The binder covers a mostly helical face of a DUF2059 domain-containing protein from an unclassified Colwellia, where glycines and hydrophobic side chains lie among glutamates, lysines and arginines.

The target sequence, possibly one domain of the protein: MRIFIFLVLISTSNFASANSSVDAENEGEAVGILFGYLKEVDVYKFMCSKYAPEMKETISRATDDWMNRNNTIVASLLSGLERTPENEVNELLAVAQKTSRNRIILFNKLSKTEQGELCSKMVTGLTEDTVKQKYPLAIKHLSK

The starting 64-residue minibinder, our first lead: MSIKDILSNISDDDSEEEVIKLLKEMVKAMEENGDISSIVVGFLRFRIDIMSSPDFDIFRRAAT

Backbone model:
């Protein structure tokens, strides 16, 4: 009885204000969102290792810890990609490569202080599972 | 206009705002043509969302 009431209170708190309008409406969109998140993590690991080397071990450990905590979600992501038609996967990869290149170029123009700030924000996001707070529906689809 | 056509318009020198505009055009083109790939739409919306976030305002300054 108390657990049921507690869940209702959780469902009414700031949930609407925390949800992104771009959260997943189906499993395909959930795969796309999570692929995008992990691609962004890969970009940060590369950039932070190269331009903020003091952060290299920290971001690598945060990434590994995240992958271990969320291994079921990662498995669901990989399964979703395997079920996706090859032409759609190729289109996804082309978009991801082009946009990741643009983000790397922009990151390289930042000051060392700005680069360190972004690297720290990614580490915090990985440590606190902020992707689950921002895209709860995408996570729900991939946690089945 | 195809996703390939829009992708060819993304330049290394484009500002973050210009890239966001092009990504939004990709989503619109997919919706208008009825050729909706949920996985590609999900990725594009994610990328637009993080690039539009106030937390990433630093990238917008770097593009100027």
């Amino acid at each position: 009885m108390r657990i049921f009431i507690f869940l209702v209170l959780i469902s009414t708190s700031n949930f609407a204000s925390a949800n992104s309008s771009v959260d997943a409406e189906n499993e395909g969109e959930a795969v796309g969102i999570l692929f995008g998140y992990l691609k962004e993590v890969d970009v940060y690991k590369f950039m932070c290792s190269k331009y903020a080397p003091e952060m290299k071990e920290t971001i690598s450990r945060a990434t590994d810890d995240w992958m271990n905590r969320n291994n079921t979600i990662v498995a669901s992501l990989l399964s979703g990609l395997e079920r996706t038609p090859e032409n759609e996967v190729n289109e996804l990869l082309a978009v991801a490569q082009k946009t990741s290149r643009n983000r790397i170029i922009l990151f390289n123009k930042l000051s060392k202080t700005e680069q360190g700030e972004l690297c720290s924000k990614m580490v915090t996001g990985l440590t606190e599972d902020t992707v689950k707070q921002k895209y709860p529906l995408a996570i729900k689809h991939l946690s089945k | 206009m195809s996703i390939k056509d829009i992708l060819s318009n993304i330049s290394d020198d484009d500002s973050e705002e210009e890239v966001i505009k092009l990504l939004k055009e990709m989503v619109k083109a997919m919706e208008e043509n009825g050729d909706i790939s949920s996985i590609v739409v999900g990725f594009l919306r994610f990328r637009i969302d993080i690039m539009s976030s106030p937390d990433f305002d630093i990238f917008r300054r770097a593009a100027t």

Every structure and binding outcome here is computed, and none comes from an experiment. Each candidate mutates the current lead and is compared with it. Residues belong to the binder unless marked as the target's.

In helix 3, V40 touches target L92, and F43 lies across target G32, F35, G36, L92, V95 and A96. What do V40S and F43N do?

Prediction: The candidate is far less likely to bind, by the model, which cannot place it reliably. Small polar groups probably cannot replace this hydrophobic packing, though the two mutations are not separated.

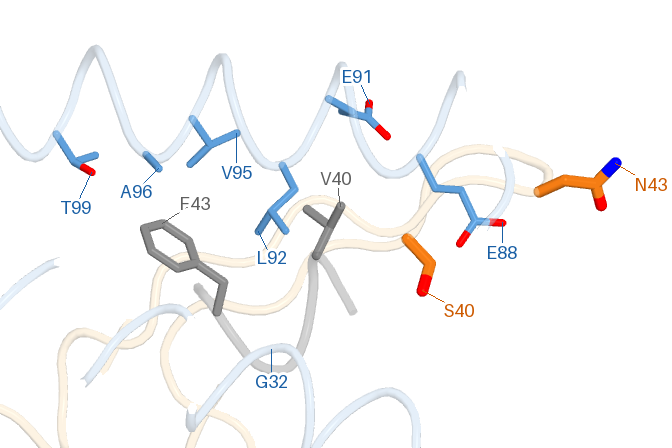
F43N and V40S near target G32, L92 and V95, overlaid on the lead's pose, with old side chains gray, new ones orange and target residues blue. Only one of the repeated predictions is pictured each time, with dashes for its possible hydrogen bonds; a bond that most other predictions lack is treated as absent in the text.

I39 in helix 3 meets target V31, T84 and L92, while I58 in helix 4 meets target L110, E114, E117 and L118. How do I39Y and I58V fare?

Prediction: Computed affinity falls. Y39 trades target L92 for G28, and V58 loses target E117 and L118. The ring may fit poorly, or the valine may be too short.

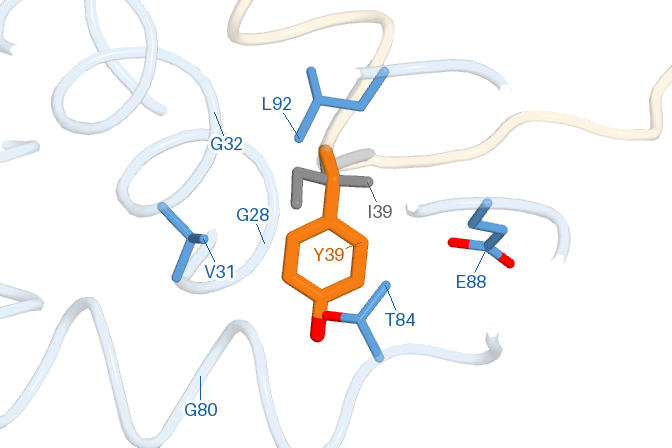
I39Y among target G28, V31, T84 and L92.

L7 in helix 1 touches target A94, V95 and K98. In helix 3, S38 touches target G28, and R47 pairs with target E40 while hydrogen-bonding to target T99 and S100. What follows from L7V, S38E and R47W?

Prediction: The modelled effect is negative. V7 keeps only target K98, E38 adds target N26, and W47 loses the bonds to target E40 and S100. The missing salt bridge is a plausible cause, as is thinner packing at position 7.

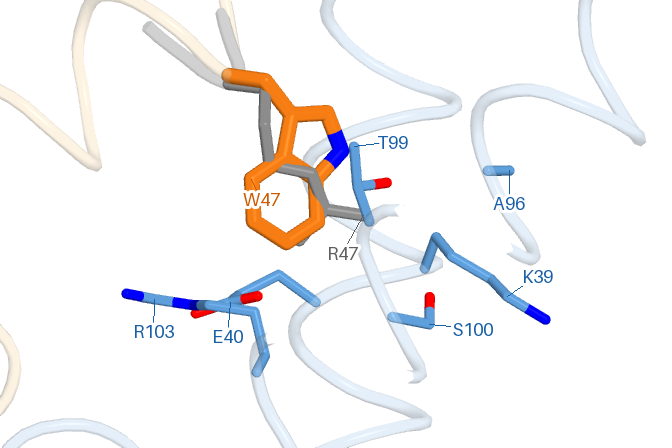
R47W beside target E40, T99, S100 and R103.

Loop residue S37 hydrogen-bonds to target E88, near where I39 meets target V31. What about S37E with I39V?

Prediction: Expected affinity holds steady. E37 loses that bond and sits near the like charge of target E91, while V39 keeps the isoleucine's partners and adds target G28 and a backbone hydrogen bond to target E88. Gains and losses may cancel.

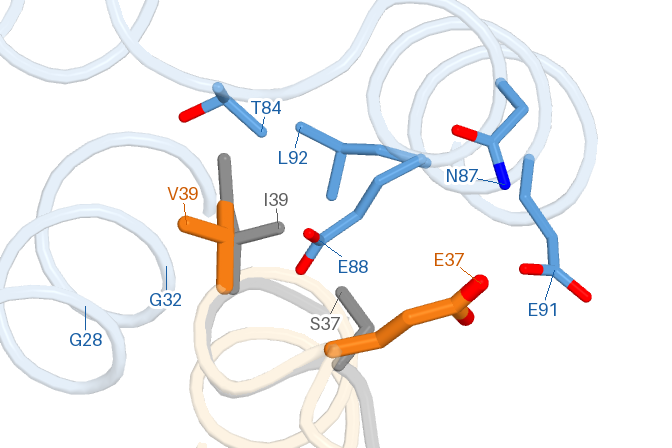
I39V and S37E near target G28, T84, E88 and E91.

In helix 2, E16 forms a salt bridge with target R103, and V19 rests against target N102. What changes with E16F and V19Y?

Prediction: The pair is computed to be neutral. F16 contacts target L106, and Y19 lies along target T99, N102 and R103, hydrogen-bonding to the threonine's backbone. The new contacts perhaps just repay the lost salt bridge.

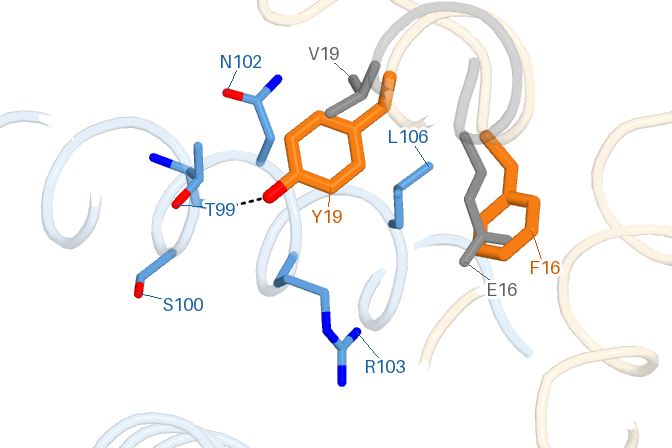
V19Y and E16F by target T99, N102, R103 and L106.

L7 covers target A94, V95 and K98, and the F43 ring covers a patch including target F35 and G36. How does the model treat L7E and F43M?

Prediction: It finds binding less likely. E7 retains only target A94, and M43 no longer reaches target F35 or G36. Glycines leave a helix's backbone exposed, and a flat ring probably covers it better than a flexible chain, though L7E may share the blame.

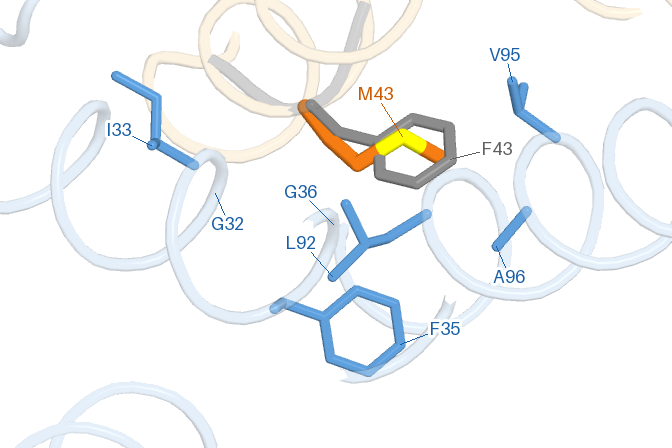
F43M amid target G32, F35, G36 and L92.

S37 bonds to target E88, and A62 in helix 4 touches target L110. Where do S37N and A62Y take us?

Prediction: Modelled affinity is essentially unchanged. N37 keeps the hydrogen bond, as an amide can, and Y62 still contacts only target L110, so its extra bulk seems to add little.

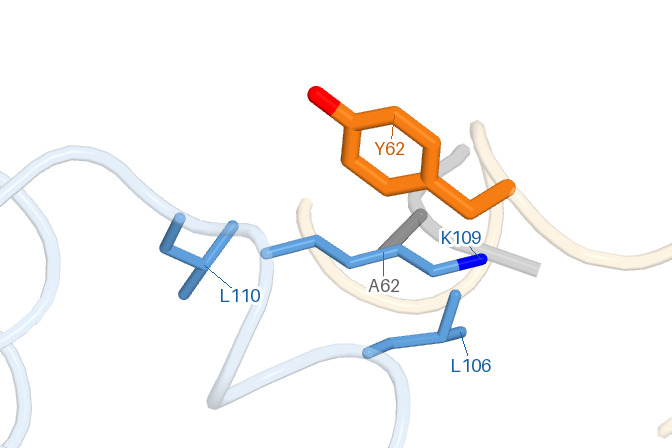
A62Y next to target L106, K109 and L110.

I3 in helix 1 leans on target E91, and F59 in helix 4 sits among target R103, L106, F107 and L118. What comes of I3L and F59L?

Prediction: Binding is about as likely as before, by the model. L3 adds target L92, and L59 exchanges target R103 for L110. Leucine apparently suits this hydrophobic patch too.

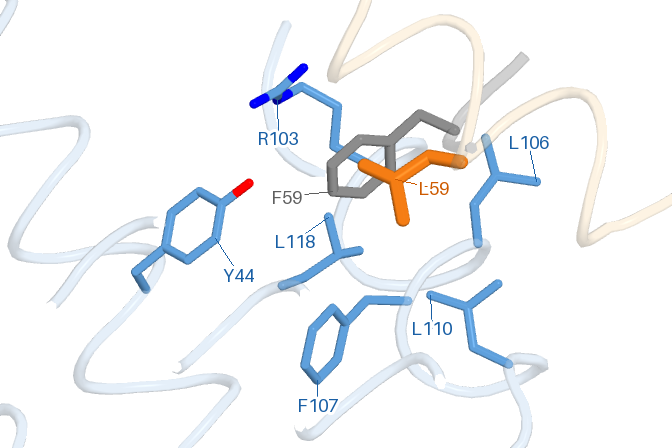
F59L among target L106, F107, L110 and L118.

Loop residue I10 holds target K98 through packing and a backbone hydrogen bond. In helix 3, G42 grazes target E29, G32 and I33, and F46 spans target I33, G36, Y37, E40 and Y135. What do you expect from I10M, G42V and F46A?

Prediction: The set is computed to be unfavorable. M10 adds target T99, V42 presses against target E29 and I33, and A46 keeps only target I33. Losing the ring's coverage or crowding position 42 could each explain this.

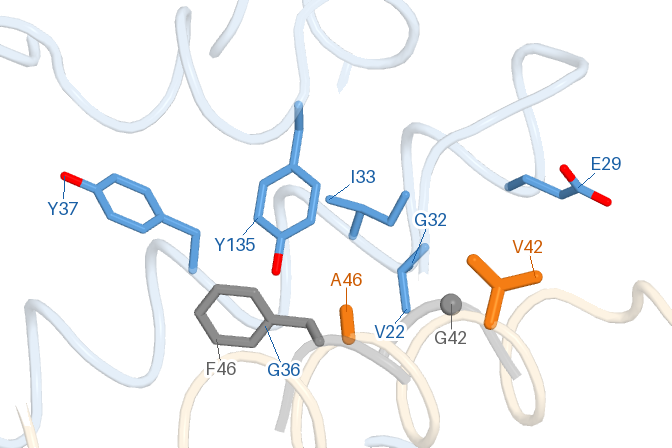
F46A and G42V facing target E29, I33, Y37 and Y135.

I10 lies against target K98, while A63 in helix 4 has no lasting partner. What is the effect of I10E and A63Y?

Prediction: Expected affinity drops. E10 keeps the same contacts without forming a salt bridge to target K98, and Y63 only brushes target E114. The contacts do not explain the decline.

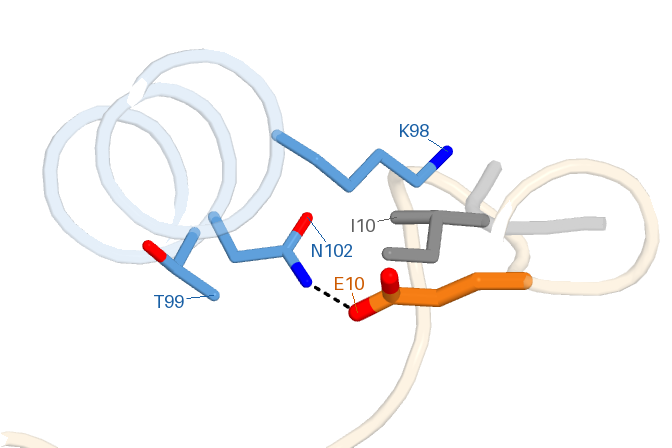
I10E near target K98, T99 and N102.

I10 has its backbone bond to target K98, while L23 in helix 2 and L44 in helix 3 skim target T99 and V95, respectively. How do I10V, L23V and L44W compare?

Prediction: The computed effect is neutral, although the binder shifts position. V10 touches target K98 without the bond, and V23 and W44 make no stable contact. A new salt bridge from D12 to target K98 may compensate.

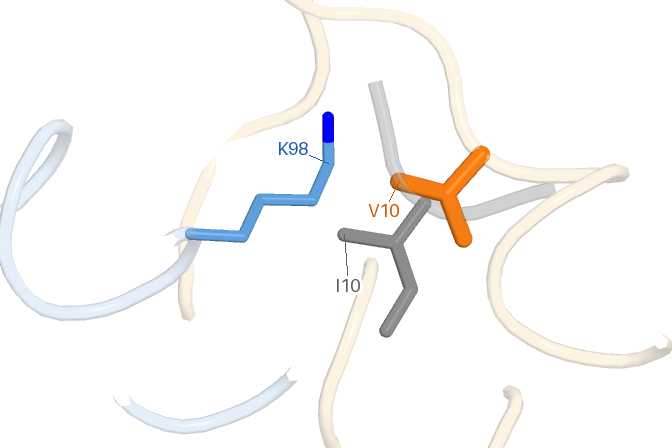
I10V beside target K98, with the old binder overlaid on the new pose.

S38 touches target G28, and F46 reaches from target I33 to Y135. What happens with S38Y and F46V?

Prediction: Modelled affinity hardly moves. Y38 adds target N26 and E29, while V46 keeps target I33, G36 and Y135. Valine preserves more of the patch than alanine does, and the tyrosine may offset the rest.

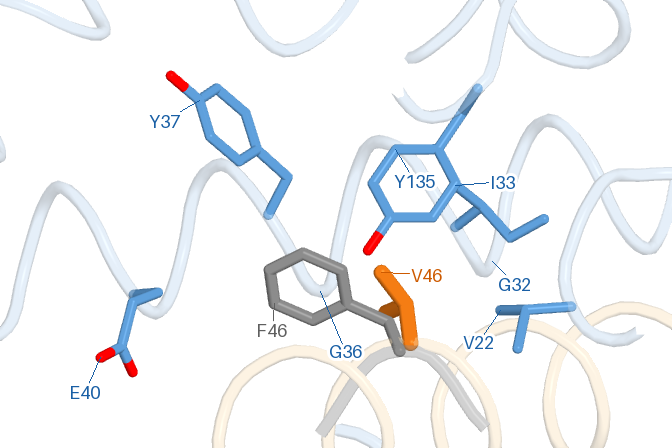
F46V opposite target I33, G36, Y37 and Y135.

S37 bonds to target E88, and G42 lightly contacts target E29, G32 and I33. What would S37H and G42L do?

Prediction: Binding becomes much less likely, by the model, and no dependable arrangement emerges. Since other candidates tolerate mutations at position 37, suspicion falls on leucine wedging the helices apart, which also fits the G42V result.

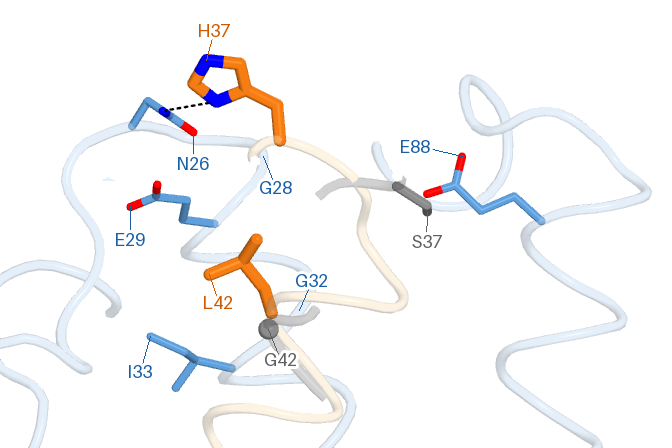
G42L and S37H near target E29, G32, I33 and E88.

I39 nestles against target V31, T84 and L92, R47 pairs with target E40, and A63 has no regular contact. How about I39W, R47N and A63F?

Prediction: The computed effect is strongly negative, leaving the complex too uncertain to read contacts from. Tryptophan may overfill the space at position 39, and asparagine lacks arginine's reach and charge, but no mutation is isolated.

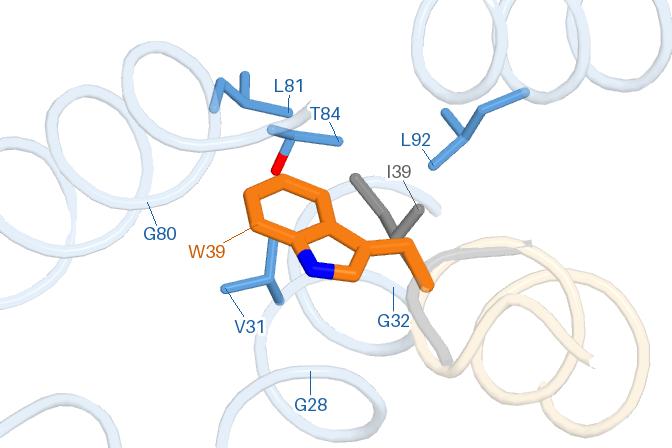
I39W amid target V31, L81, T84 and L92.

At the start of helix 3, S38 meets target G28, and I39 meets target V31, T84 and L92. What do S38P and I39V bring?

Prediction: Computed affinity rises, and this candidate becomes the current lead. P38 stays on target G28, V39 contacts target G28, V31 and T84, and elsewhere F56 gains target L118. Proline often suits a helix's first turn and may steady this one. I39V is neutral alongside S37E, which points toward the proline without proving it.

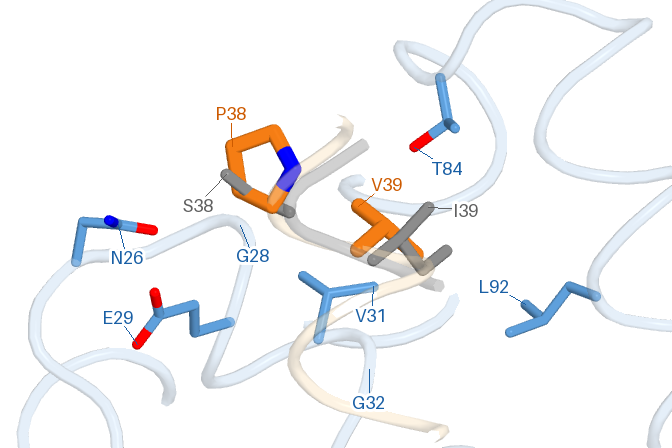
I39V and S38P by target G28, V31 and T84.

In this lead, loop residues S11 and S37 hydrogen-bond to target N102 and E88, respectively, and I50 in helix 3 touches target E40. What results from S11Q, S37K and I50V?

Prediction: The trio is computed to be favorable and is carried forward. K37 forms a salt bridge with target E91, the backbones of V39 and V40 bond to target E88, and Q11 and V50 make only glancing contact. A positive charge beside these glutamates is the likeliest contributor.

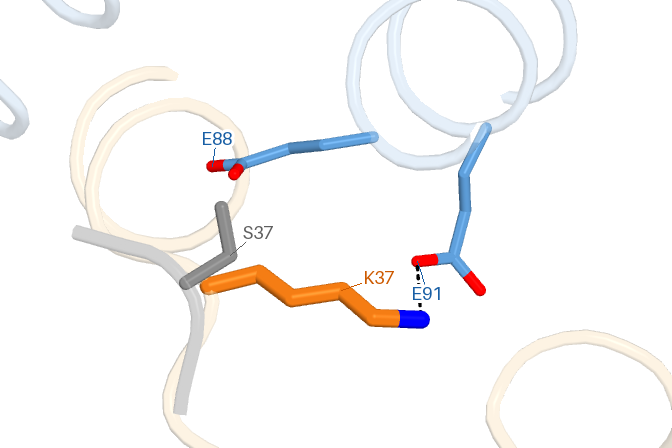
S37K beside target E88 and E91.

L7 still touches target A94, V95 and K98, and V40 now contacts target E88 and L92. How do L7N and V40L turn out?

Prediction: The candidate is more likely to bind, by the model, and takes over as the current lead. N7 hydrogen-bonds to the backbone of target A94 while keeping target V95 and K98. L40 holds target L92 and the backbone bond to target E88. Unlike valine or glutamate, asparagine keeps all of L7's partners, which may help, though L40 could also contribute.

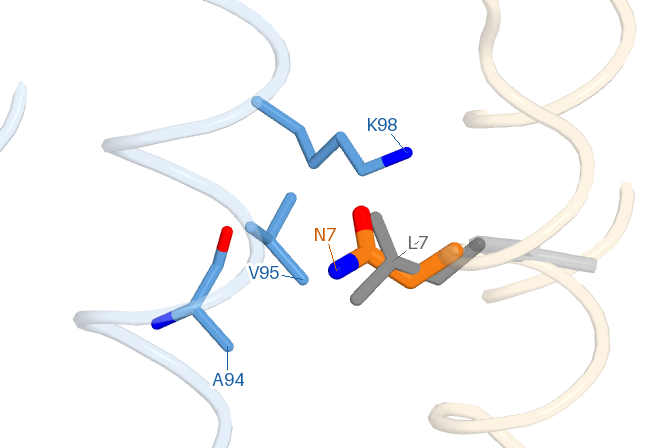
L7N alongside target A94, V95 and K98.

I3 rests on target E91, and I10 on target K98. What should I3Y and I10W do?

Prediction: Modelled affinity falls, so the current lead stands. W10 adds target T99 and N102, but Y3 loses its hold, and the bonds from N7 to target A94 and from K37 to target E91 vanish. The larger rings may displace their neighbors.

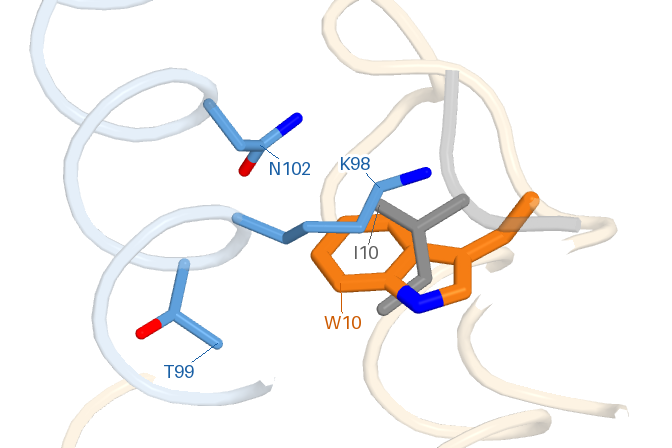
I10W next to target K98, T99 and N102.

E16 pairs with target R103, A62 touches target L110, and A63 now grazes target L106. What is your guess for E16F, A62L and A63H?

Prediction: The computed effect is positive, and all three mutations are kept. F16 lies against target R103 and L106, L62 spans target L106, K109 and L110, and H63 stays marginal. Elsewhere, D55 gains a salt bridge with target K121. E16F is neutral alongside V19Y, so the benefit may come from L62, or from F16 and L62 jointly covering target L106.

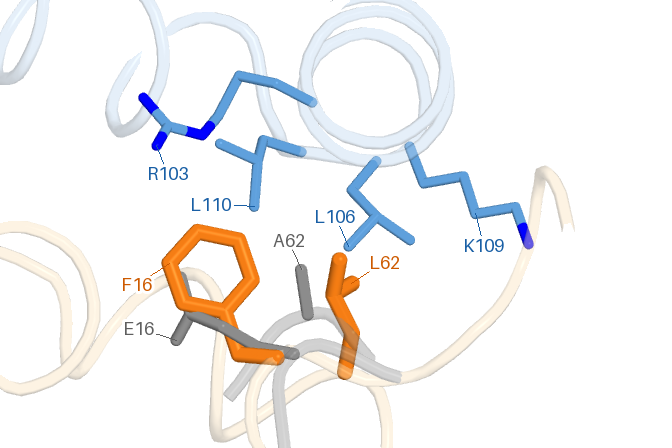
A62L and E16F around target R103, L106, K109 and L110.

This candidate is the best overall, with a confidently modelled interface and a far better predicted chance of binding than the start. It carries L7N, S11Q, E16F, S37K, S38P, I39V, V40L, I50V, A62L and A63H.

Its sequence: MSIKDINSNIQDDDSFEEVIKLLKEMVKAMEENGDIKPVLVGFLRFRIDVMSSPDFDIFRRLHT

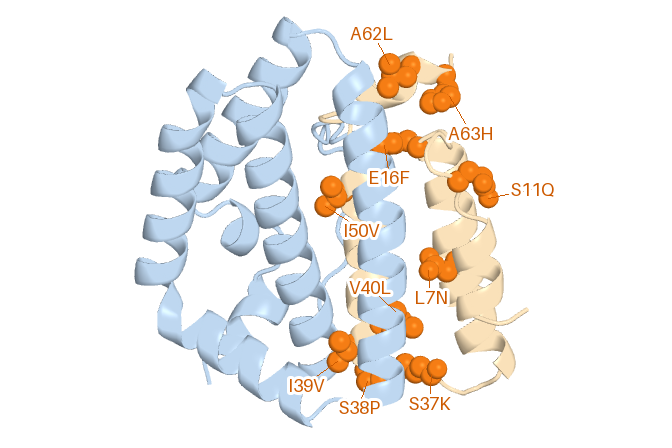
The final complex, with the target pale blue, the binder pale orange and side chains that differ from the start as orange spheres.

So what does this target want? Because mutations come in groups, each preference is an inference. The predictions favor an interface built on helix 3: phenylalanine at 43 over target G32 and G36, arginine at 47 for target E40, and a hydrophobic side chain larger than alanine at 46. At that helix's start, they favor lysine at 37 near target E88 and E91, proline at 38, compact valine at 39 and leucine at 40.

Around this core, they favor asparagine at 7 for the backbone of target A94, isoleucine or valine at 10 against target K98, and hydrophobic side chains at 16, 58, 59 and 62 over the patch formed by target L106, F107, L110 and L118. They argue against small polar residues at 40 and 43 together, added bulk at G42, loss of the charge at 47, and large rings at 39 or jointly at 3 and 10.